# Side-chain changes in a minibinder against a carboxymuconolactone decarboxylase family protein

The target is a carboxymuconolactone decarboxylase family protein from Burkholderiaceae.

Target sequence: MEDRPIHSDGTPTRRAVLGDTYVDNALRRDDPFNRPMQQWLTEHVWGGCWASDALPRSTRSLVTLAFLIVLDRTDELRLHFRGAIRNGCSVIEIREVLMQAAGYCGAPAAVGAFKIANEVLADEIAALARDA

Starting binder: SEELKGVVLSEEEYERALEAFEEFLANYPNLADDAEEIFEKVYKAAAYLVEDIGEEPSLEVLERLIRIAFKYELGFNDEEIDELVELIREYVQ

In silico complex, binder last:
């Protein structure tokens, strides 16, 4: 049965996940070589995968973090840590993904992801520490 | 908090780094009016690494956090970020 919602324009979703400033600056540097890949990502990743409300956007962020940890995509991991906060994930939820990664991907991968999280989520983690 | 100015850099170095930040962002109208707020946020993150994680206070810690914020939150590329970091180094020495 094909009842999955379809979203044809992924630009609003990309902005919601990554932030308007980020997208504005990326578009300012648009170039002919990279444009087809950016169009493909906007249509299929943002407009196809992310736009579906069958999973909440915050849940999709946590899933995406898990993929990026396993694939060791550190640049994308930094980007999506910020996206997860923007999409309403708590720091505790993000920490749980990192702990799950230790069990399934091994401690070195999880420790590396924690180091990255400490840097990109420093303010959010500091706020949590004050409340402890 | 504003009490963090001396945590990563001296207070004089803080003010010089902020001046460089403002000069750089003056070229980006969508961010120019927010330069001090952006700098304070990034500096606070650097202060967390120094105070809570235990990294040595240095300009290098601040530069690392600047690169992270500008690339992944604000969407600048490495060449633009290199210009900012070099400007800060010139102002702070």
């Amino acid at each position: 049965m094909e009842d999955r919602p379809i979203h044809s324009d992924g630009t609003p979703t990309r902005r919601a996940v990554l932030g308007d400033t980020y997208v504005d600056n990326a578009l300012r540097r648009d170039d002919p070589f990279n444009r087809p890949m950016q169009q493909w990502l906007t249509e299929h990743v943002w407009g196809g995968c992310w736009a579906s409300d069958a999973l909440p956007r915050s849940t999709r962020s946590l899933v995406t973090l898990a993929f990026l940890i396993v694939l060791d995509r550190t640049d994308e991991l930094r980007l999506h840590f910020r996206g997860a906060i923007r999409n309403g994930c708590s720091v505790i939820e993000i920490r749980e993904v990192l702990m799950q990664a230790a069990g399934y991907c091994g401690a070195p991968a999880a420790v590396g992801a924690f180091k990255i999280a400490n840097e990109v989520l420093a303010d959010e983690i500091a706020a949590l520490a004050r409340d402890a | 908090s504003e009490e963090l100015k001396g945590v990563v850099l001296s207070e004089e170095e803080y003010e010089r780094a902020l001046e460089a930040f403002e000069e750089f962002l003056a070229n980006y109208p969508n961010l120019a009016d927010d330069a001090e707020e952006i700098f304070e946020k990034v500096y606070k993150a650097a202060a967390y690494l120094v105070e809570d994680i235990g990294e040595e206070p240095s300009l290098e810690v601040l530069e690392r956090l600047i690169r992270i914020a500008f690339k992944y939150e604000l969407g600048f590329n490495d060449e633009e970020i290199d210009e900012l970091v070099e400007l800060i180094r010139e102002y702070v020495q």

All structures and all gains or losses in binding are computed predictions, unchecked by experiment.

## Helices 2 and 3 and the loop before helix 4

Q: In binder helix 3, E73 forms salt bridges with target R82 and R86. What does E73A do?

A: The score hardly moves, so the starting design remains the incumbent, the best design so far. Alanine only grazes target Y22 and R82, suggesting that those bridges bring little net benefit.

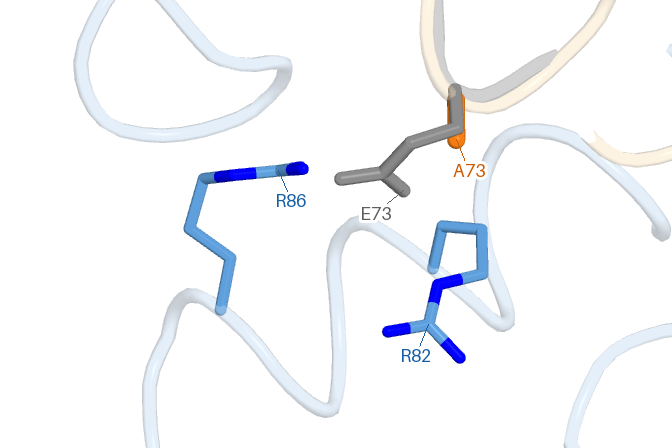
E73A beside target R82 and R86, with the old side chain gray, the new one orange and target residues blue. The close-ups each come from a single predicted structure, whose polar contacts are dashed; the discussion ignores those that don't recur across predictions.

Q: I53, in binder helix 2, brushes target N118. How does I53Q fare?

A: It is a better predicted binder and becomes the incumbent. Glutamine touches N118 just as lightly, but binder E55 no longer lies near target E119, which may ease repulsion between the two acids.

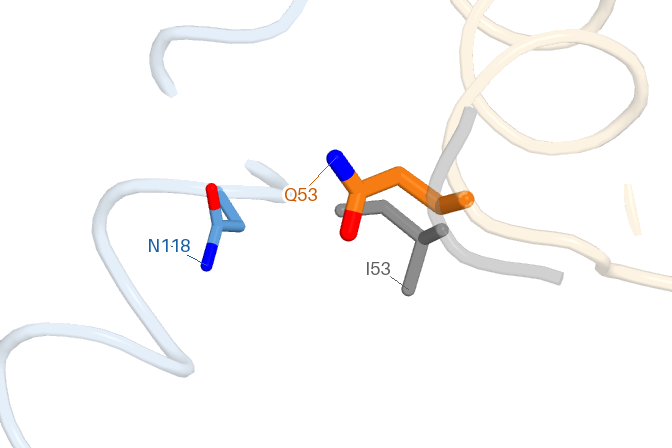
I53Q beside target N118.

Q: Binder loop residue F76 lightly contacts target N25, R28 and R29. What follows from F76D?

A: The variant is far inferior by the score and is dropped. It has no reliably modelled placement, so its contacts cannot explain the result. The phenyl ring may support the loop in a way that a small, charged aspartate cannot.

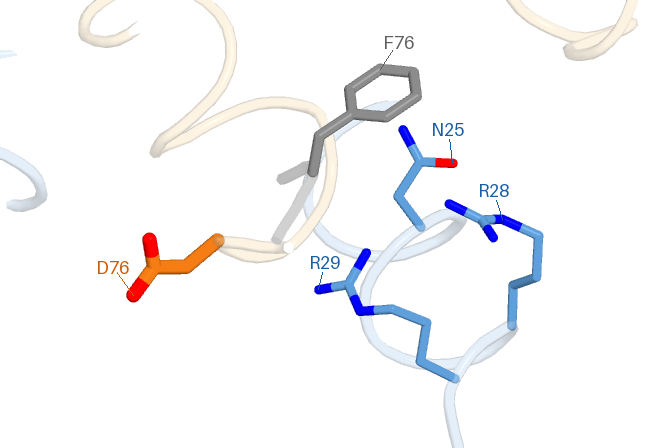
F76D laid onto the earlier design's pose, with target N25, R28 and R29.

Q: Y72, in binder helix 3, hydrogen-bonds to target D75 and rests against D75, R78 and L79. What happens when Y72F removes its hydroxyl?

A: Predicted binding is about the same, and tyrosine stays. Phenylalanine keeps the packing without the hydrogen bond, so that bond seems dispensable. Elsewhere, binder K44 now lies near the similarly charged target R130.

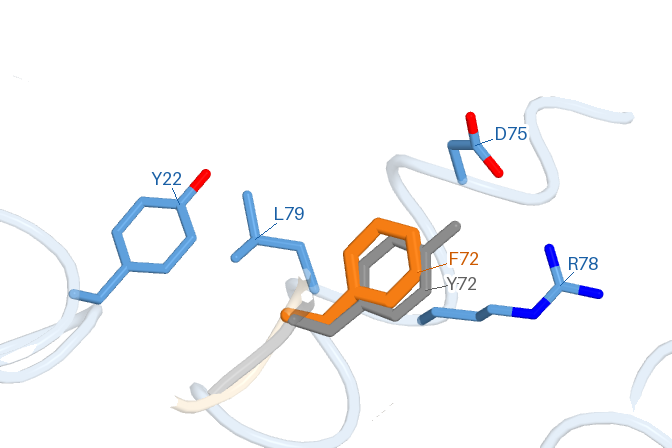
Y72F among target Y22, D75, R78 and L79.

Q: K44, in binder helix 2, only just reaches target D123. What about K44R?

A: This change is superior by the score and is carried forward. Arginine forms a salt bridge with D123, despite lying near target R130. Binder K41 also gains a bridge to target E124, and binder E73 settles against target R82. Arginine's longer reach probably helps helix 2 engage the acidic patch.

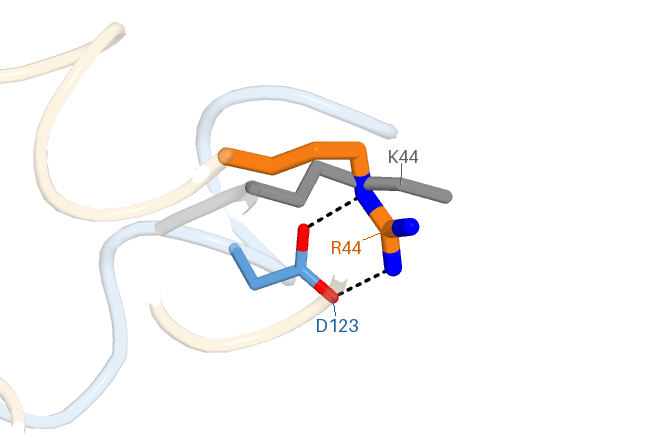
K44R beside target D123.

Q: I66, in binder helix 3, makes no lasting contact with the target. How does I66T compare?

A: The variant is a better predicted binder and takes over as incumbent. Threonine makes no lasting contact either, and binder E55 is again near target E119. The contacts do not explain this gain.

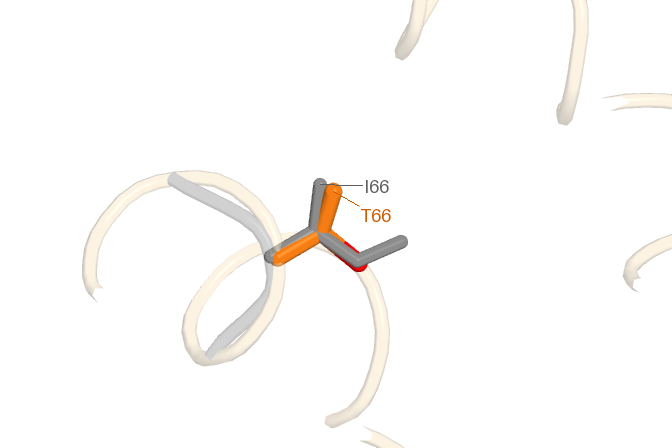
I66T, with no target residue close enough to draw.

Q: Binder loop residue N77 leans on target R29. What does N77S do?

A: It ties with the incumbent by the score, so asparagine remains. Serine also rests against R29, suggesting that either small polar side chain serves here.

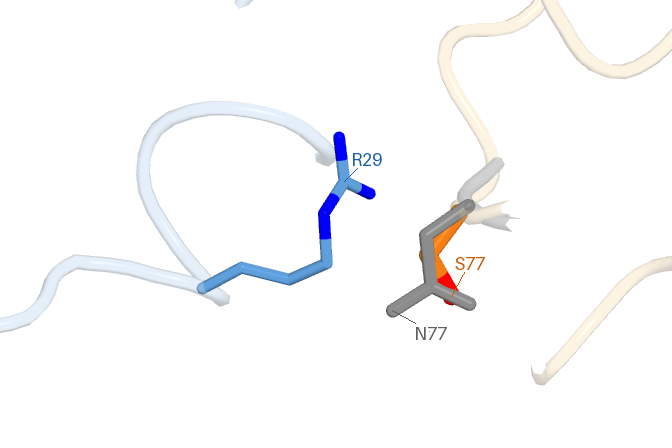
N77S beside target R29.

## Helix 2 and the target's C-terminal region

Q: Binder Y48 hydrogen-bonds to target N118 and lies across A122, I125 and A126. What comes of Y48K?

A: The result is a much poorer predicted binder, and tyrosine is retained. Lysine keeps only the A126 contact, while binder K41 loses its hold on target D123 and E124. A flexible, charged chain is probably a poor substitute for a broad ring on this nonpolar patch.

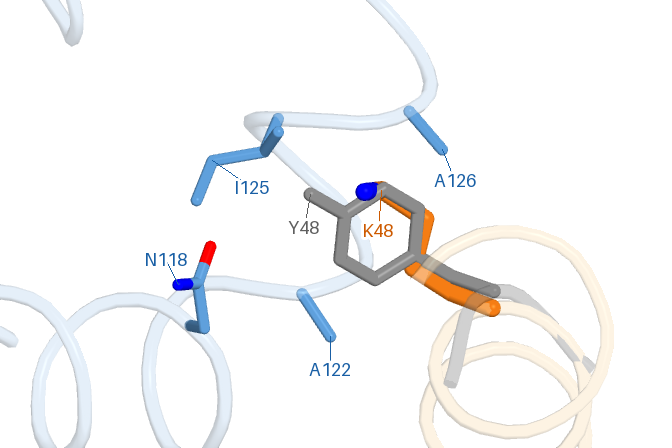
Y48K with target N118, A122, I125 and A126.

Q: Binder A45 grazes target A122 and D123. How does A45K turn out?

A: By the score it is far inferior, and it is set aside. Lysine presses against A122 and D123 but brings its positive charge near target R82. Binder K41 and R44 stop packing against D123, and K41 loses its bridge to target E124. The added bulk seems to disturb its neighbours.

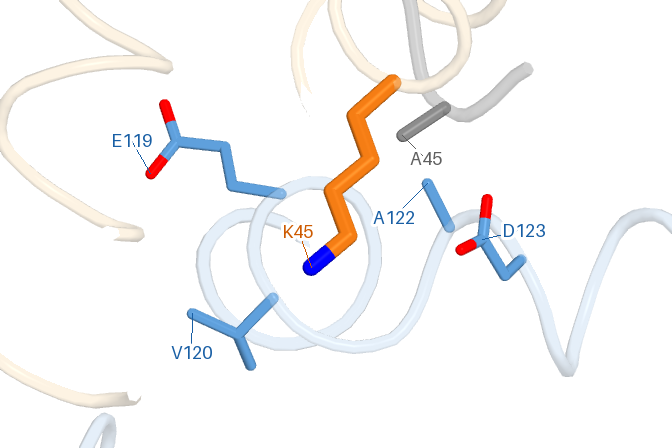
A45K with target E119, V120, A122 and D123.

Q: What if the same alanine, lightly touching target A122 and D123, undergoes A45G?

A: This variant is superior by the score and becomes the incumbent. Glycine keeps the same faint contacts, which leave the reason open. Although glycine usually destabilizes helices, removing the methyl group may let this one sit more comfortably against the target.

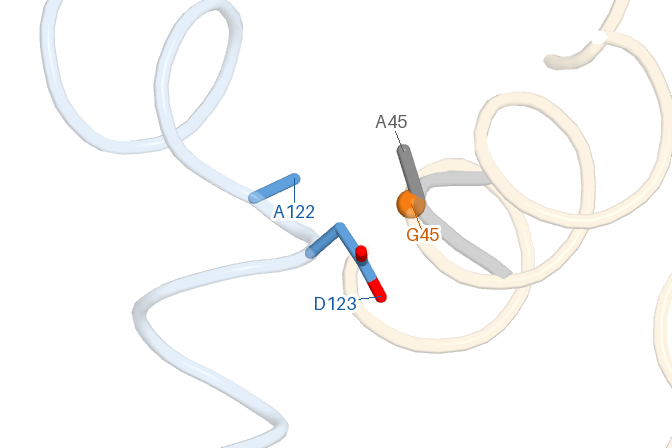
A45G beside target A122 and D123.

## Around target T21, R28 and D75

Q: Binder loop residue N30 skims target T21. What is the effect of N30E?

A: Predicted binding is essentially unchanged, and the change is not kept. Glutamate has no persistent target contact, so the original touch probably matters little.

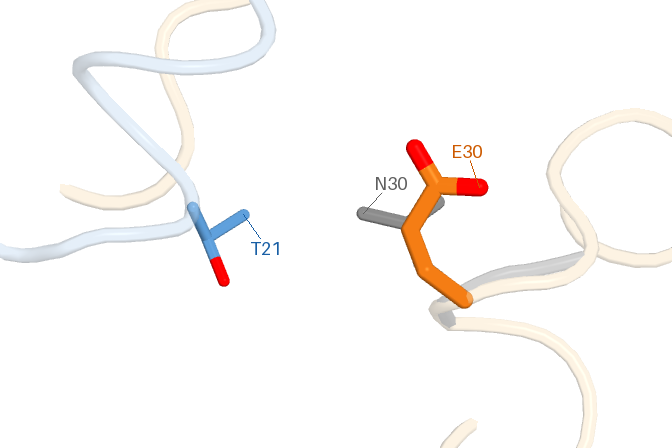
N30E with target T21.

Q: Binder Y72 still hydrogen-bonds to target D75 and lies against D75, R78 and L79. How does Y72V fare?

A: Valine gives a poorer predicted binder, so the incumbent stands. It contacts R78 and L79 but loses both the bond and the packing at D75. Since phenylalanine is tolerated, the likely cost is the ring's reach and surface.

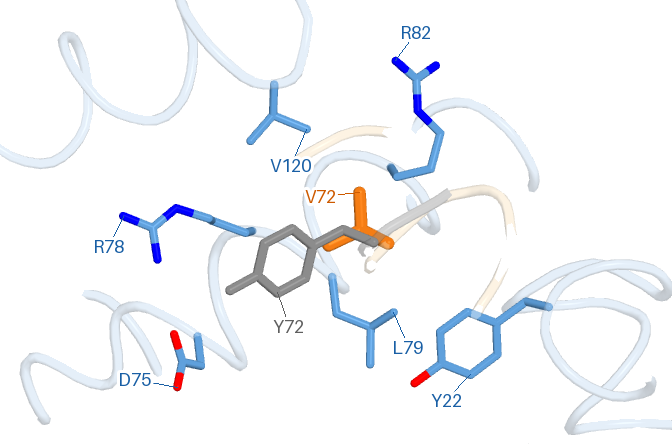
Y72V among target Y22, D75, R78, L79, R82 and V120.

Q: E80, in binder helix 4, forms salt bridges with target R28 and R29. What does E80S do?

A: The variant is far inferior by the score and is discarded. No dependable bound arrangement emerges. Short, neutral serine cannot form salt bridges, which suggests that glutamate's pairing with these arginines helps position the binder.

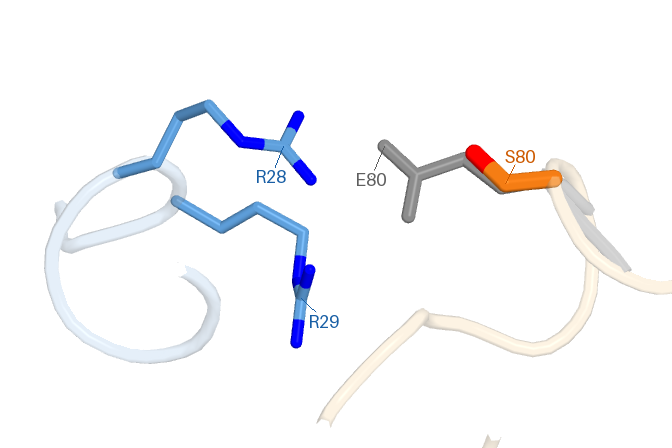
E80S laid onto the earlier design's pose, with target R28 and R29.

## Opposite target D123 and E124

Q: K41, in binder helix 2, bridges to target E124, rests against D123 and lies near the positive R82. What happens with K41D?

A: It is a much poorer predicted binder, and lysine stays. Aspartate loses the bridge and places negative charge near D123. The binder shifts, its Y28 meeting target R28 and its L31 leaving target T21. The lost attraction, compounded by repulsion, is the likely cause.

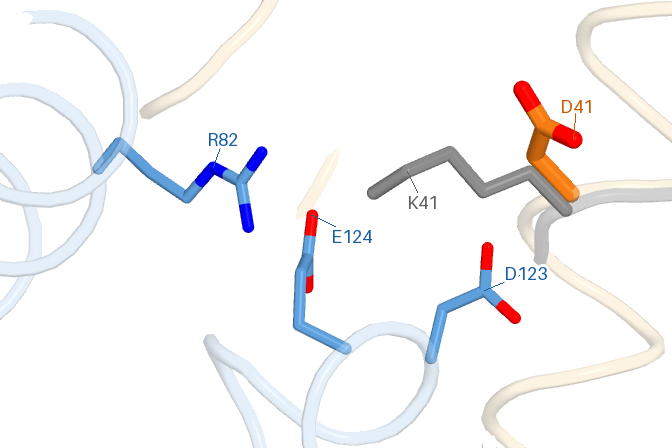
K41D with target R82, D123 and E124.

Q: And if K41Y replaces that lysine, with its contacts to target D123 and E124, by an uncharged ring?

A: This too is far inferior by the score and is not adopted. Tyrosine touches D123 but cannot bridge to E124. Together, the two variants suggest that this position needs positive charge, even with target R82 nearby.

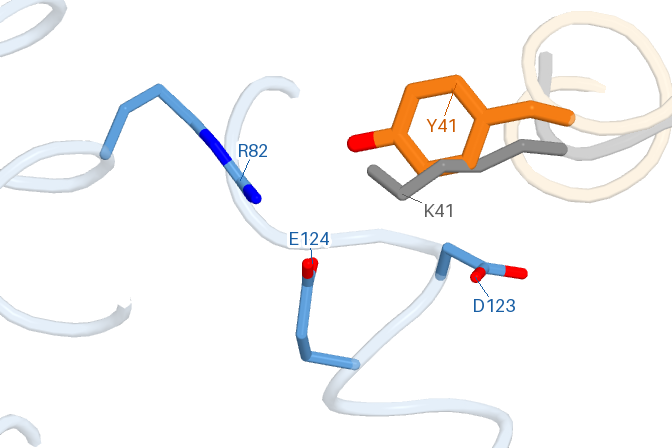
K41Y with target R82, D123 and E124.

## Around target N25 and A122

Q: L74, in binder helix 3, rests on target T21 and makes a backbone hydrogen bond to N25. How does L74V compare?

A: It is inferior by the score, so leucine remains. The backbone bond survives and binder F76 settles against N25, but neither V74 nor binder L31 packs against T21. Valine is probably too short to maintain that cluster.

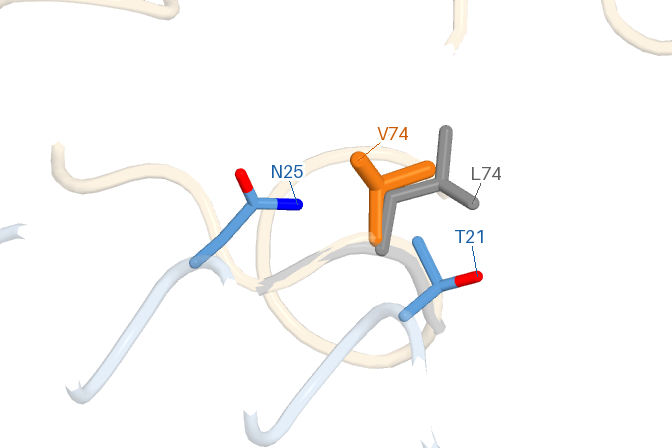
L74V beside target T21 and N25.

Q: G45, in binder helix 2, brushes target A122 and D123. What does G45V bring?

A: A much poorer predicted binder results, and glycine is kept. Valine presses on A122, while binder K41 loses its contacts with target D123 and E124. Lysine at position 45 causes the same losses, so bulk appears to be the shared problem.

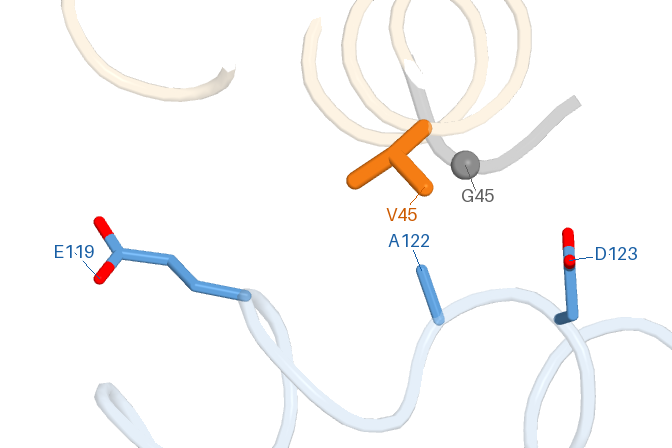
G45V with target E119, A122 and D123.

Q: Binder loop residue Y28 makes glancing contact with target R28. What about Y28F?

A: The two designs are about level by the score, and the incumbent stays. Phenylalanine touches R28 just as faintly, so the hydroxyl seems to contribute little.

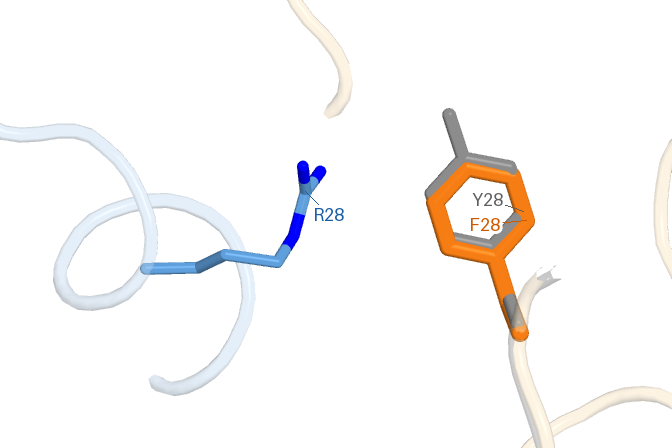
Y28F beside target R28.

Q: Binder F76 still grazes target N25, R28 and R29 from its loop. How does F76W fare?

A: Tryptophan is far inferior by the score and is not kept. The variant cannot be placed with confidence, leaving no contacts to interpret. Since aspartate also fares badly, the loop may depend on phenylalanine's particular size and shape.

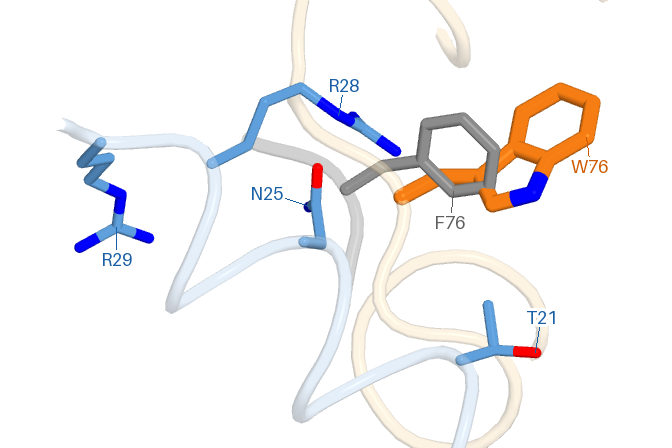
F76W laid onto the earlier design's pose, with target T21, N25, R28 and R29.

## The whole interface

The best design carries K44R, A45G, I53Q and I66T. It is a far better predicted binder than the start, with a confidently modelled interface.

Final binder: SEELKGVVLSEEEYERALEAFEEFLANYPNLADDAEEIFEKVYRGAAYLVEDQGEEPSLEVLERLTRIAFKYELGFNDEEIDELVELIREYVQ

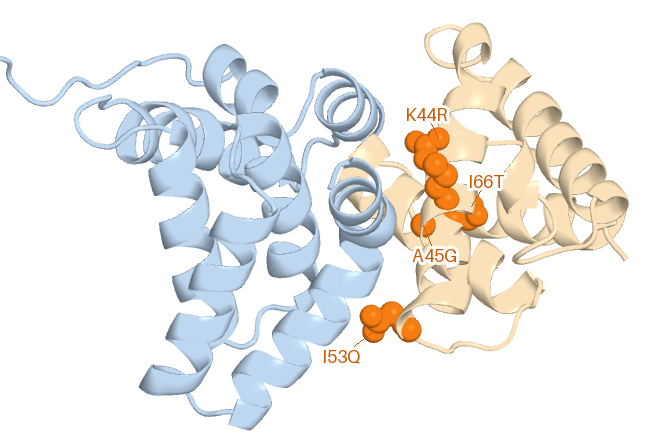
The final complex, with the target pale blue, the binder pale orange and side chains that differ from the start as orange spheres.

Along binder helix 2, the predictions favor positive K41 and R44 facing target E124 and D123, tyrosine at 48 over target A122, I125 and A126, and glycine at 45. They also favor binder Q53 and T66, for less clear reasons.

In helix 3, they favor an aromatic ring at 72 and leucine at 74. Binder R64, L65 and I68 contact target E119, though no variant tests them. Beyond that helix, they favor phenylalanine at 76 and glutamate at 80, the latter paired with target R28 and R29. Binder positions 28, 30, 73 and 77 tolerate the changes tried.

The predictions argue against removing the charge at binder position 41 or 80, adding bulk at 45, losing the ring at 48 or 72, shortening L74, or replacing F76 with an acid or a larger ring.